Substitutions in a nanobody modelled against a Myxococcia SecDF P1 head subdomain protein

The surface covered by the nanobody was made of short strands and loops, with exposed nonpolar side chains flanked by charged ones. It belonged to a SecDF P1 head subdomain-containing protein from Myxococcia, of which the sequence below may represent a single domain.

Target sequence: MSPRFRSFALRLVSTNPKAQRFSSWESGEIFPLSSRILLSGRHLREVRLLPDVRTGRPLIHLALRAGAKRRFALMTRRHKGRILAIVVGGKVVLAAPIYAQITSGILRIRLQKTQHIRRVYALITGR

Starting nanobody: QVQLQESGGGLVQPGGSLRLSCAASGFTFRIWRQRWYRQAPGEEREFVAFINVRLGRTNYADSVKGRFTISRDNGKNTLYLQMNSLKPEDTAVYFCVADVDLDNESWGQGTQVTVSS

Predicted starting complex, target first:
């Protein structure tokens, strides 16, 4: 049986300033996000805590399932210039513009507080 | 790739001011957001301020709000942090961060700020 992941949603930053607003985990930066969830925990194949090879600090490695990998590649091509946001536990853990189509199916979450990275990991994995 | 170099740190008395600079070089036109973080001895890095050039927003950690101002000179690719009314608890190494895309954030090496009587 494949692992079950939860509390994870990928959304676009909305151009409508009245869209529901989410704050980021560490900075409190506010993002109006589209209500459409583009990817959820069911699209994840693997969630791991790994050392960042450049810094040695922990990061969360997310791998998409094969079908979701293709869907994400198409979405990132369609939405070039938009800002993606990853939401975990109702807060933004990552936001960044889409400059090119993303085909790897890999996402990485970096937070500076160990308490935050461990809490985010626990929310995604249900531990 | 973006390279960052902080400067402007030093020793200052409580109530004093410092202005930190962070010069960016390399592939700088893709920078959409910059941040300041700080790290006191024995502590983890903590958020200080961000400037989001794409969305036109700035904000600050509660502990520095009203005392610190983040700004950016886009023509010079230089980020600033004006620090006023400094307190001993502001003592830390200050880092600038440049955000480019999902897998591309760059950190400077840091500049020491010491607030001591």

All structures and outcomes were computed, and none was confirmed by experiment. Residues were numbered sequentially along each chain, not by an antibody scheme. All substitutions were in the nanobody, and each variant was compared with the parent sequence, the best design up to that point.

1. R30K and R33N altered CDR1, where Arg30 lay against target Tyr99 and made a backbone hydrogen bond with it, and Arg33 formed a salt bridge with target Glu29. By the model, the variant was far less likely to bind. It could not be placed reliably. Losing the charge pair was a plausible cause, although the substitutions were not separated here.

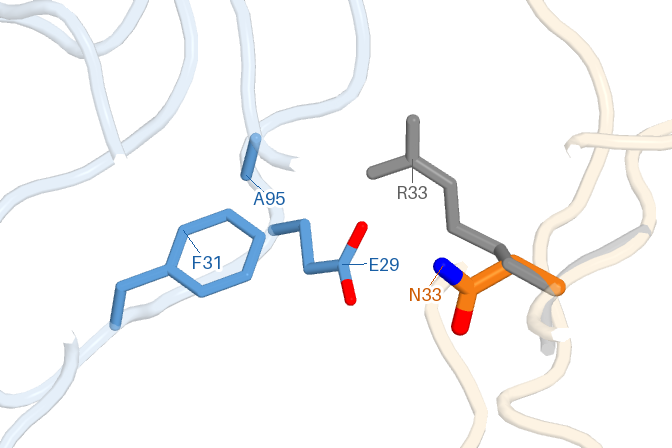
R33N near target Glu29, Phe31 and Ala95, overlaid on the parent pose, with the old side chain gray, the new one orange and target residues blue. In every panel, a dashed line is a polar contact in that particular model; the text goes by what most predictions agree on, which may be fewer bonds.

2. R54K and D101E each preserved a charge. In CDR2, Arg54 hydrogen-bonded to the backbone of target Gly81 and rested on Ile83; in CDR3, Asp101 touched target Tyr99. The predicted likelihood of binding was about unchanged, and the parent sequence was kept. Glu101 still met Tyr99, while Lys54 had no stable partner. New contacts, from nanobody Phe50 to target Ser27 and nanobody Asp103 to target Arg110, may have compensated.

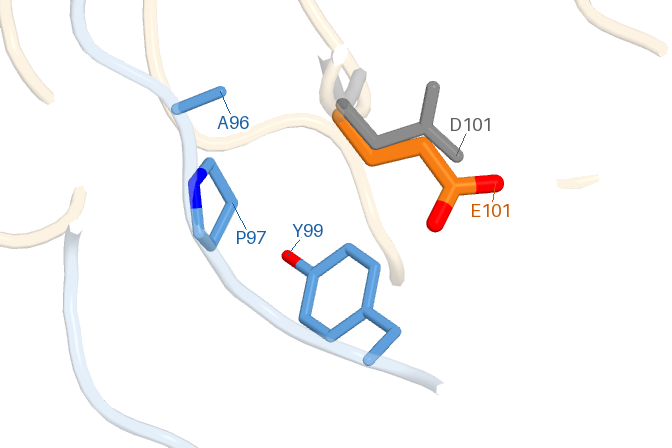
D101E beside target Ala96, Pro97 and Tyr99.

3. L102F and E105D changed CDR3, where Leu102 sat against target Leu94 and Ala96, and Glu105 only grazed target Arg54, Arg110 and Gln112. The model found this variant about as likely to bind, and it was not adopted. Phe102 additionally reached target Leu84 and Ile102, and Asp105 paired with target Arg54. The nonpolar patch apparently had room for a ring, but the extra contacts brought no net benefit.

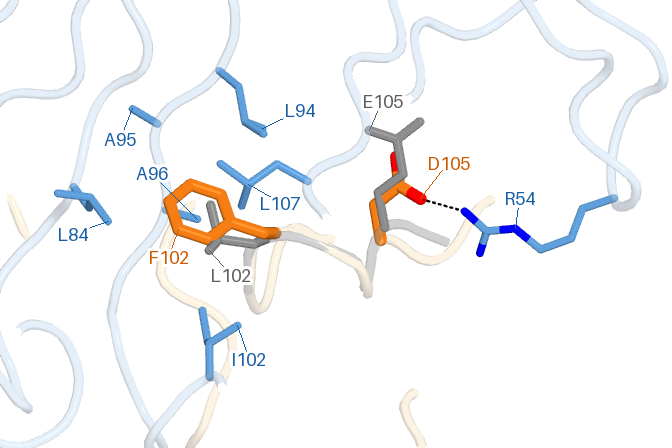
L102F and E105D with target Arg54, Leu84, Leu94, Ala96 and Ile102.

4. D103E and E105N replaced Asp103, which formed a salt bridge with target Arg108, and the loosely engaged Glu105. The variant was more likely to bind, by the model, and became the parent sequence. Glu103 only brushed target Ser104 and Ile106, and Asn105 had no lasting contact, so the contacts did not explain the gain.

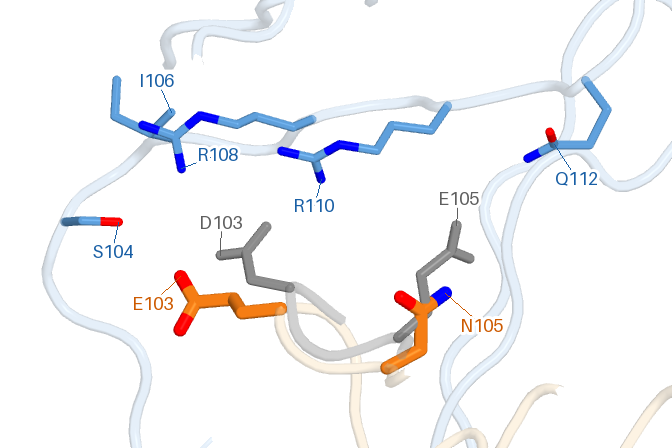
D103E and E105N near target Ser104, Ile106, Arg108, Arg110 and Gln112.

5. R33G and L102Y replaced the arginine paired with target Glu29 and the leucine against target Leu94 and Ala96. Binding was predicted to be much less likely. No dependable pose emerged. Glycine could not pair with Glu29, and tyrosine brought a hydroxyl to a nonpolar patch; either might have contributed.

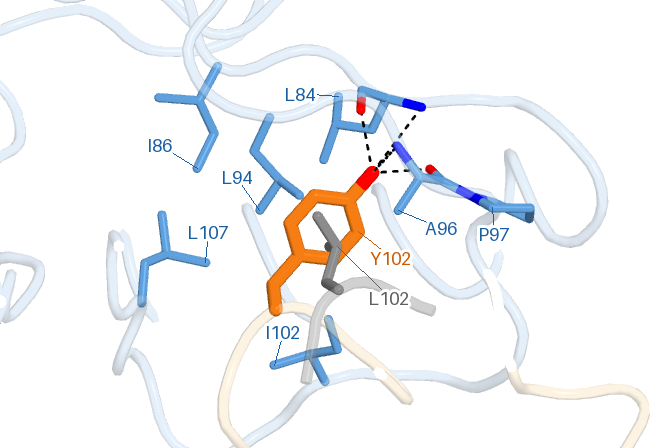
L102Y among target Leu84, Leu94, Ala96, Ile102 and Leu107.

6. G56R added a long, positive side chain at a CDR2 position with no persistent target contact. The model judged the variant more likely to bind, and Arg56 was carried forward. The arginine also stayed clear of the target. An effect on loop shape was possible, but no contact accounted for the result.

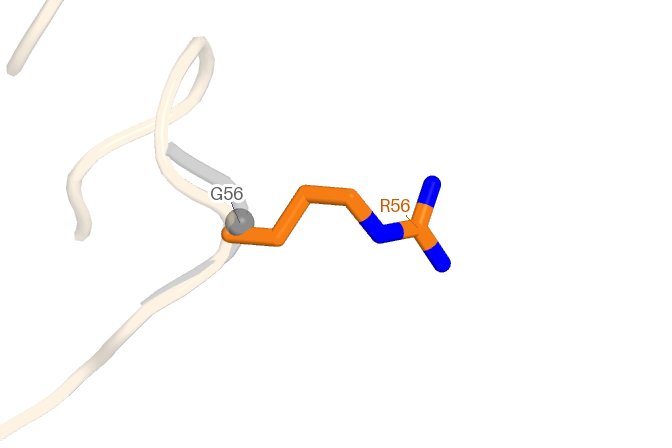
G56R, with no target residue close enough to be drawn.

7. R54N shortened and neutralized the side chain that reached target Gly81 and Ile83. This variant was far less likely to bind in the model. Asn54 held neither contact, and neighboring Leu55 left target Phe31 and Ile83, although nanobody Phe50 gained target Ser27 and nanobody Arg57 bonded to the target's Ile30 backbone. Because lysine had been tolerated in variant 2, length or positive charge seemed to matter more than arginine's particular hydrogen bond.

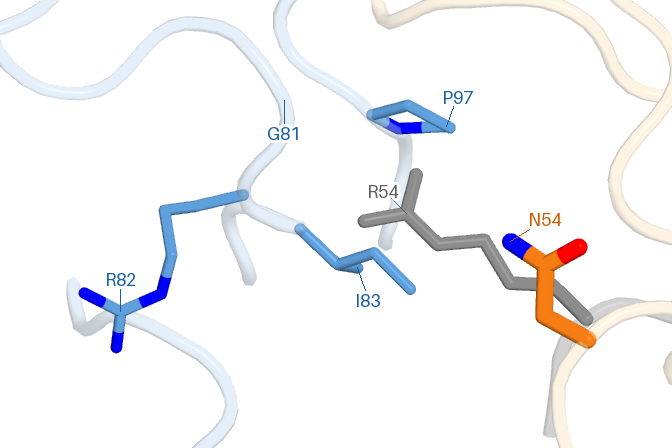
R54N near target Gly81, Arg82, Ile83 and Pro97.

8. N52T replaced the CDR2 asparagine that hydrogen-bonded to target Glu29. The modelled likelihood of binding fell sharply. Thr52 did not engage the target, nanobody Trp32 lost target Phe31, and nanobody Arg54 lost target Gly81 and Ile83. The amide's reach to Glu29 probably helped hold both CDR1 and CDR2 in position.

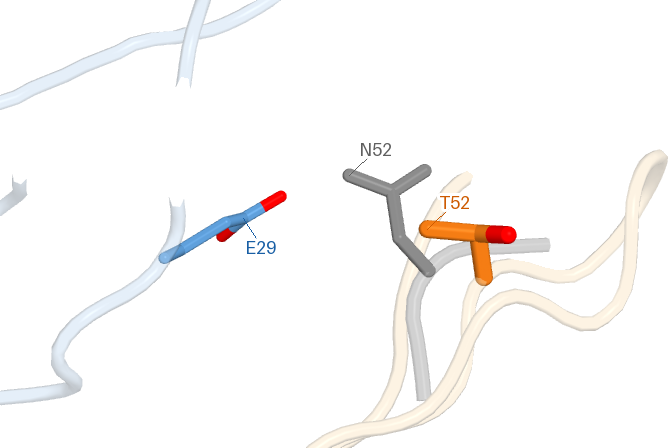
N52T beside target Glu29.

9. R33N, now alone, exchanged the salt-bridge partner of target Glu29 for a short, neutral amide. By the model, binding became far less likely. The nanobody had no well-defined placement, which suggested that the charge pair anchored it and that R33N could have sufficed to explain variant 1.

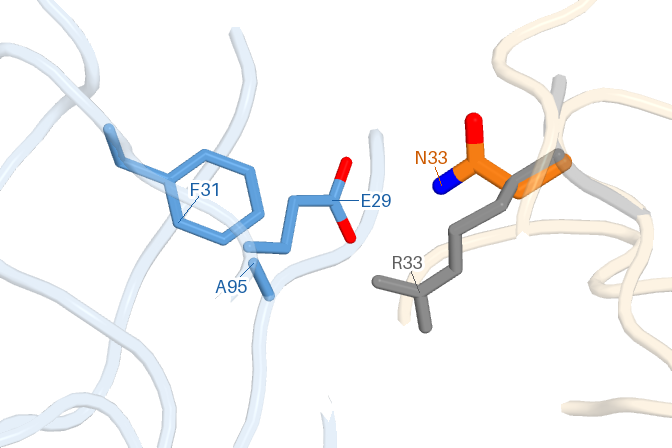
R33N overlaid on the parent pose, with target Glu29, Phe31 and Ala95.

10. R30D reversed the charge of the residue against target Tyr99, and L102R put a charge in place of the leucine touching target Leu94 and Ala96. The pair left the nanobody much less likely to bind, according to the model. Its position was uncertain. Burying arginine among nonpolar residues is usually costly, but R30D could also have been responsible.

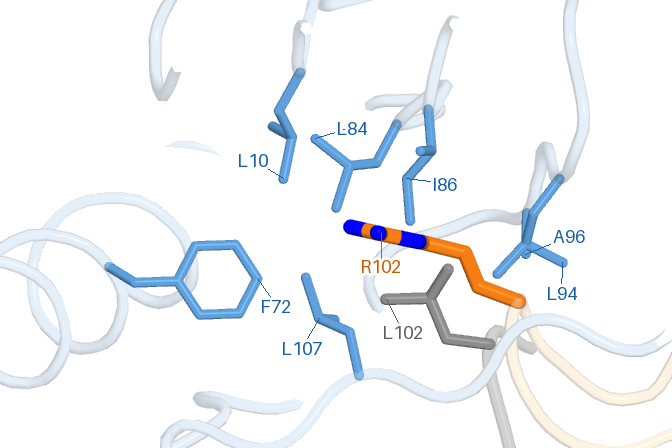
L102R overlaid on the parent pose, with target Leu84, Ile86, Leu94, Ala96 and Leu107.

11. R54P placed a rigid ring where arginine had contacted target Gly81 and Ile83. The prediction was that this variant was far less likely to bind. Pro54 found no partner, and Leu55 again withdrew from target Phe31 and Ile83. A close approach of like charges, nanobody Arg57 and target Arg21, also disappeared. As with asparagine, a short neutral residue seemed unable to support this side of CDR2.

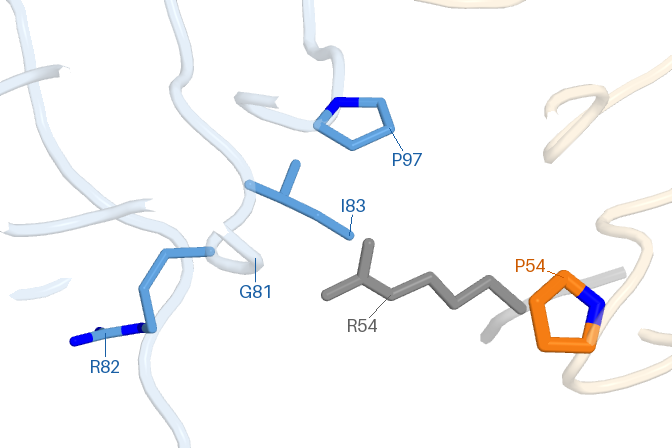
R54P near target Gly81, Arg82, Ile83 and Pro97.

12. F50R and V100M changed Phe50 in CDR2, which leaned on target Glu29, and Val100 in CDR3, which met target Tyr99. The model rated binding much less likely. It gave no trustworthy pose. Arginine might have crowded the nanobody residues already surrounding Glu29, but the effect of methionine could not be separated.

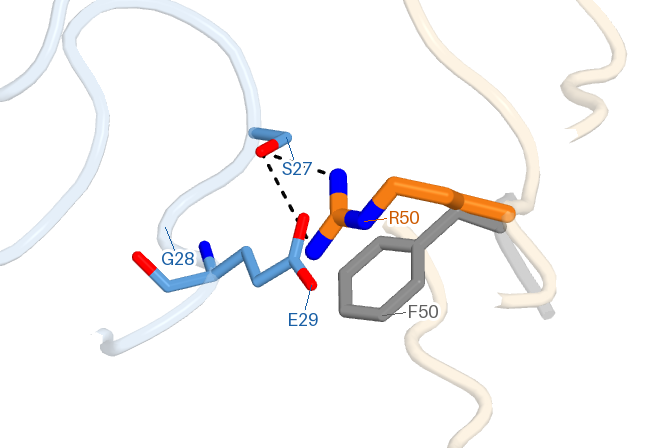
F50R near target Ser27, Gly28 and Glu29.

13. F50V and R57T reduced two CDR2 side chains: Phe50, against target Glu29, and Arg57, close to the like-charged target Arg21. Together they made the nanobody more likely to bind, by the model, and both entered the parent sequence. Val50 kept the Glu29 contact, and Thr57 lightly touched that residue. Nanobody Asn59 gained hydrogen bonds to the backbone of target Ser27 and Gly28, while Leu55 lost target Ile83. Less bulk may have allowed a closer approach, and less repulsion may have helped, but neither substitution was tested alone.

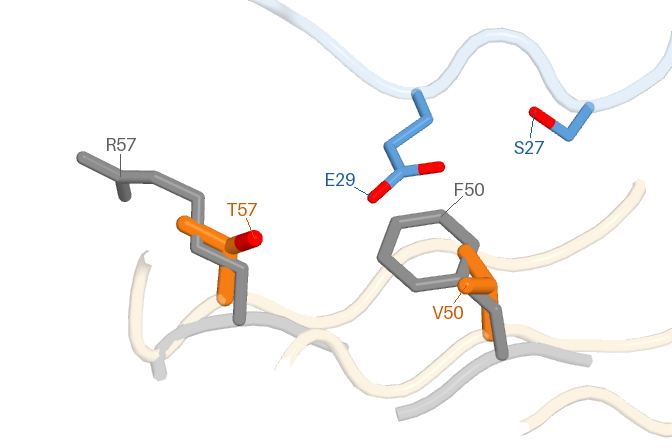
F50V and R57T with target Ser27 and Glu29.

14. W32Q replaced the CDR1 tryptophan spanning target Phe31, Ile83, Ala95, Ala96 and Pro97, while L102Y replaced the leucine now touching target Leu84, Leu94 and Ala96. The variant was predicted to be far less likely to bind. Gln32 made no sustained contact, and Tyr102 shifted to target Ile102 and Leu107, bonding to the Ile106 backbone. Nanobody Arg30 lost its packing against target Tyr99, and Asn52 its bond to target Glu29, which Asn59 now touched. Uncovering the tryptophan's broad nonpolar patch was the likeliest cause, though it was not isolated.

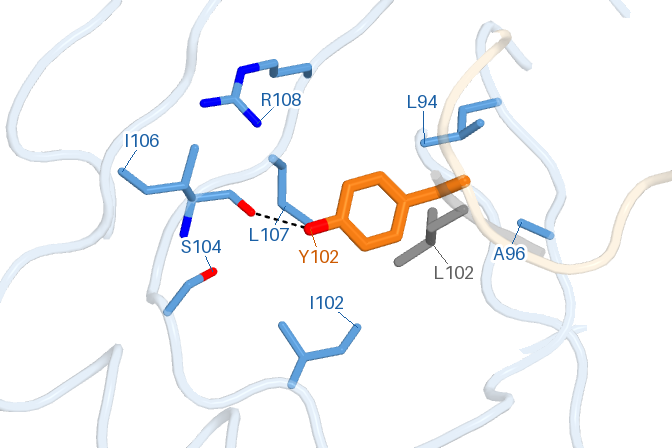
L102Y with target Leu94, Ala96, Ile102, Ile106 and Leu107.

15. R33N again removed the salt bridge to target Glu29, this time in the parent sequence carrying Val50 and Thr57. In the model it was less likely to bind. The decline was smaller than before and a pose persisted, with Asn33 just skimming Glu29 and nanobody Leu102 losing target Leu84. The added Asn59 hydrogen bonds may have cushioned the loss.

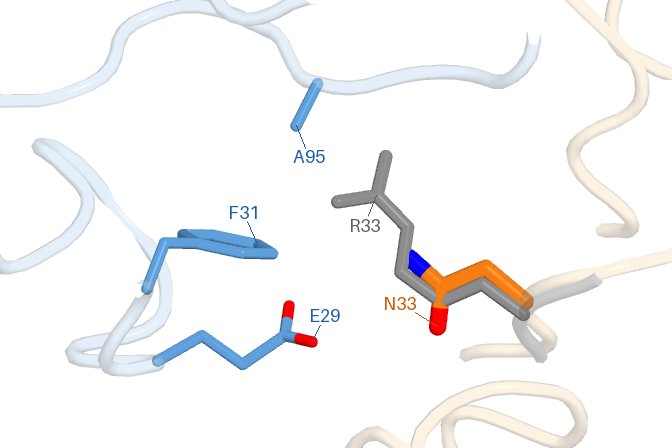
R33N with target Glu29, Phe31 and Ala95.

16. N52G and E103T replaced Asn52, hydrogen-bonded to target Glu29, and Glu103, which in this parent sequence formed a salt bridge with target Arg108. Binding was less likely, by the model. Neither new residue held the target; nanobody Trp32 also lost target Phe31, and Asn59 its bond to target Gly28. The Trp32 change echoed variant 8, suggesting that Asn52 supported it, although the lost salt bridge could have shared the cost.

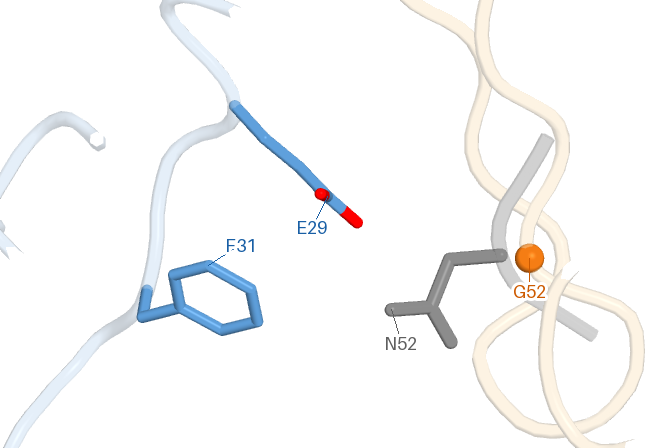
N52G near target Glu29 and Phe31.

17. R33F and T57Q replaced the arginine paired with target Glu29 and the threonine at its fringe. The computed likelihood of binding dropped steeply. Gln57 had no regular contact. Phe33 settled on target Phe31, Ile83 and Pro97, while nanobody Trp32 lost target Phe31, Ala95 and Ala96, suggesting that the rings competed for one patch. Nanobody Arg35 took over the Glu29 salt bridge, and Leu102 and Glu103 reached target Ile102 and Ser104 respectively, evidently without making up the loss.

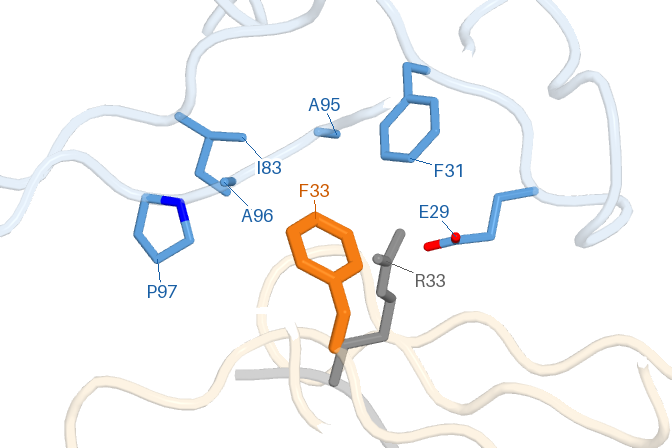
R33F with target Glu29, Phe31, Ile83, Ala95, Ala96 and Pro97.

18. D101Q neutralized the CDR3 residue against target Tyr99. By the model, the variant was about as likely to bind as the parent sequence, which was retained. Gln101 preserved the contact, and nanobody Glu103 gained a salt bridge with target Arg110. With glutamate also tolerated in variant 2, this contact appeared to need neither a charge nor an exact length.

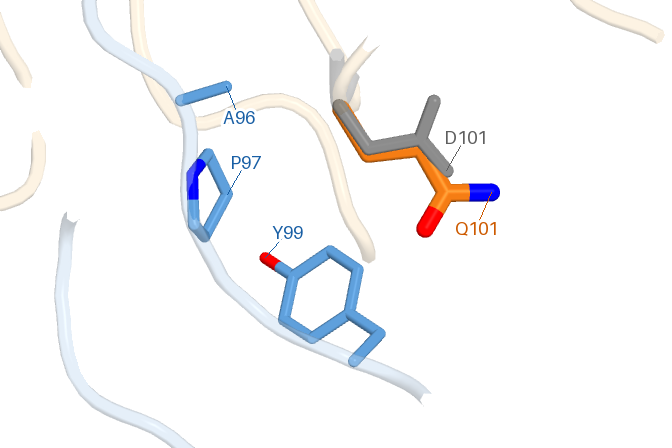
D101Q beside target Ala96, Pro97 and Tyr99.

The best design was variant 13, carrying F50V, G56R, R57T, D103E and E105N. The model placed it confidently and found it far more likely to bind than the starting nanobody.

Final nanobody: QVQLQESGGGLVQPGGSLRLSCAASGFTFRIWRQRWYRQAPGEEREFVAVINVRLRTTNYADSVKGRFTISRDNGKNTLYLQMNSLKPEDTAVYFCVADVDLENNSWGQGTQVTVSS

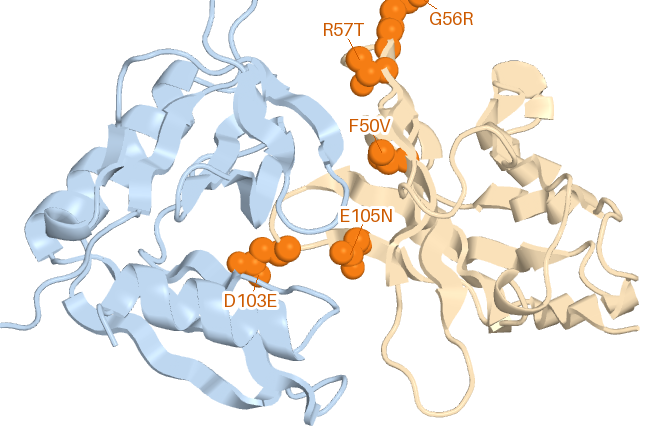
The final complex, with the target pale blue, the nanobody pale orange and side chains differing from the start as orange spheres.

The predictions favored a nanobody that met target Glu29 with both a positive charge, Arg33, and an amide, Asn52. They favored a broad aromatic residue, Trp32, over target Phe31, Ile83 and Ala95 to Pro97, and a long positive side chain at nanobody position 54, toward target Gly81 and Ile83. Leucine or phenylalanine at position 102 suited the patch around target Leu94 and Ala96, and the best design kept an acid at 103 facing target Arg108.

Target Tyr99 was met by nanobody Arg30, Val100 and the permissive position 101. Framework residues Tyr37, Glu44, Arg45, Phe47 and Trp107 added contacts at target Ser27, Arg57 and Gln112 to Thr114, but were never varied. Smaller, uncharged residues at nanobody positions 50 and 57 were favored as a pair, with Asn59 bonding to the target backbone. The predictions argued against neutralizing position 33, removing the amide at 52 or placing a short neutral residue at 54. Less certainly, since they appeared only in pairs, they disfavored glutamine at 32, arginine at 50, and tyrosine or arginine at 102.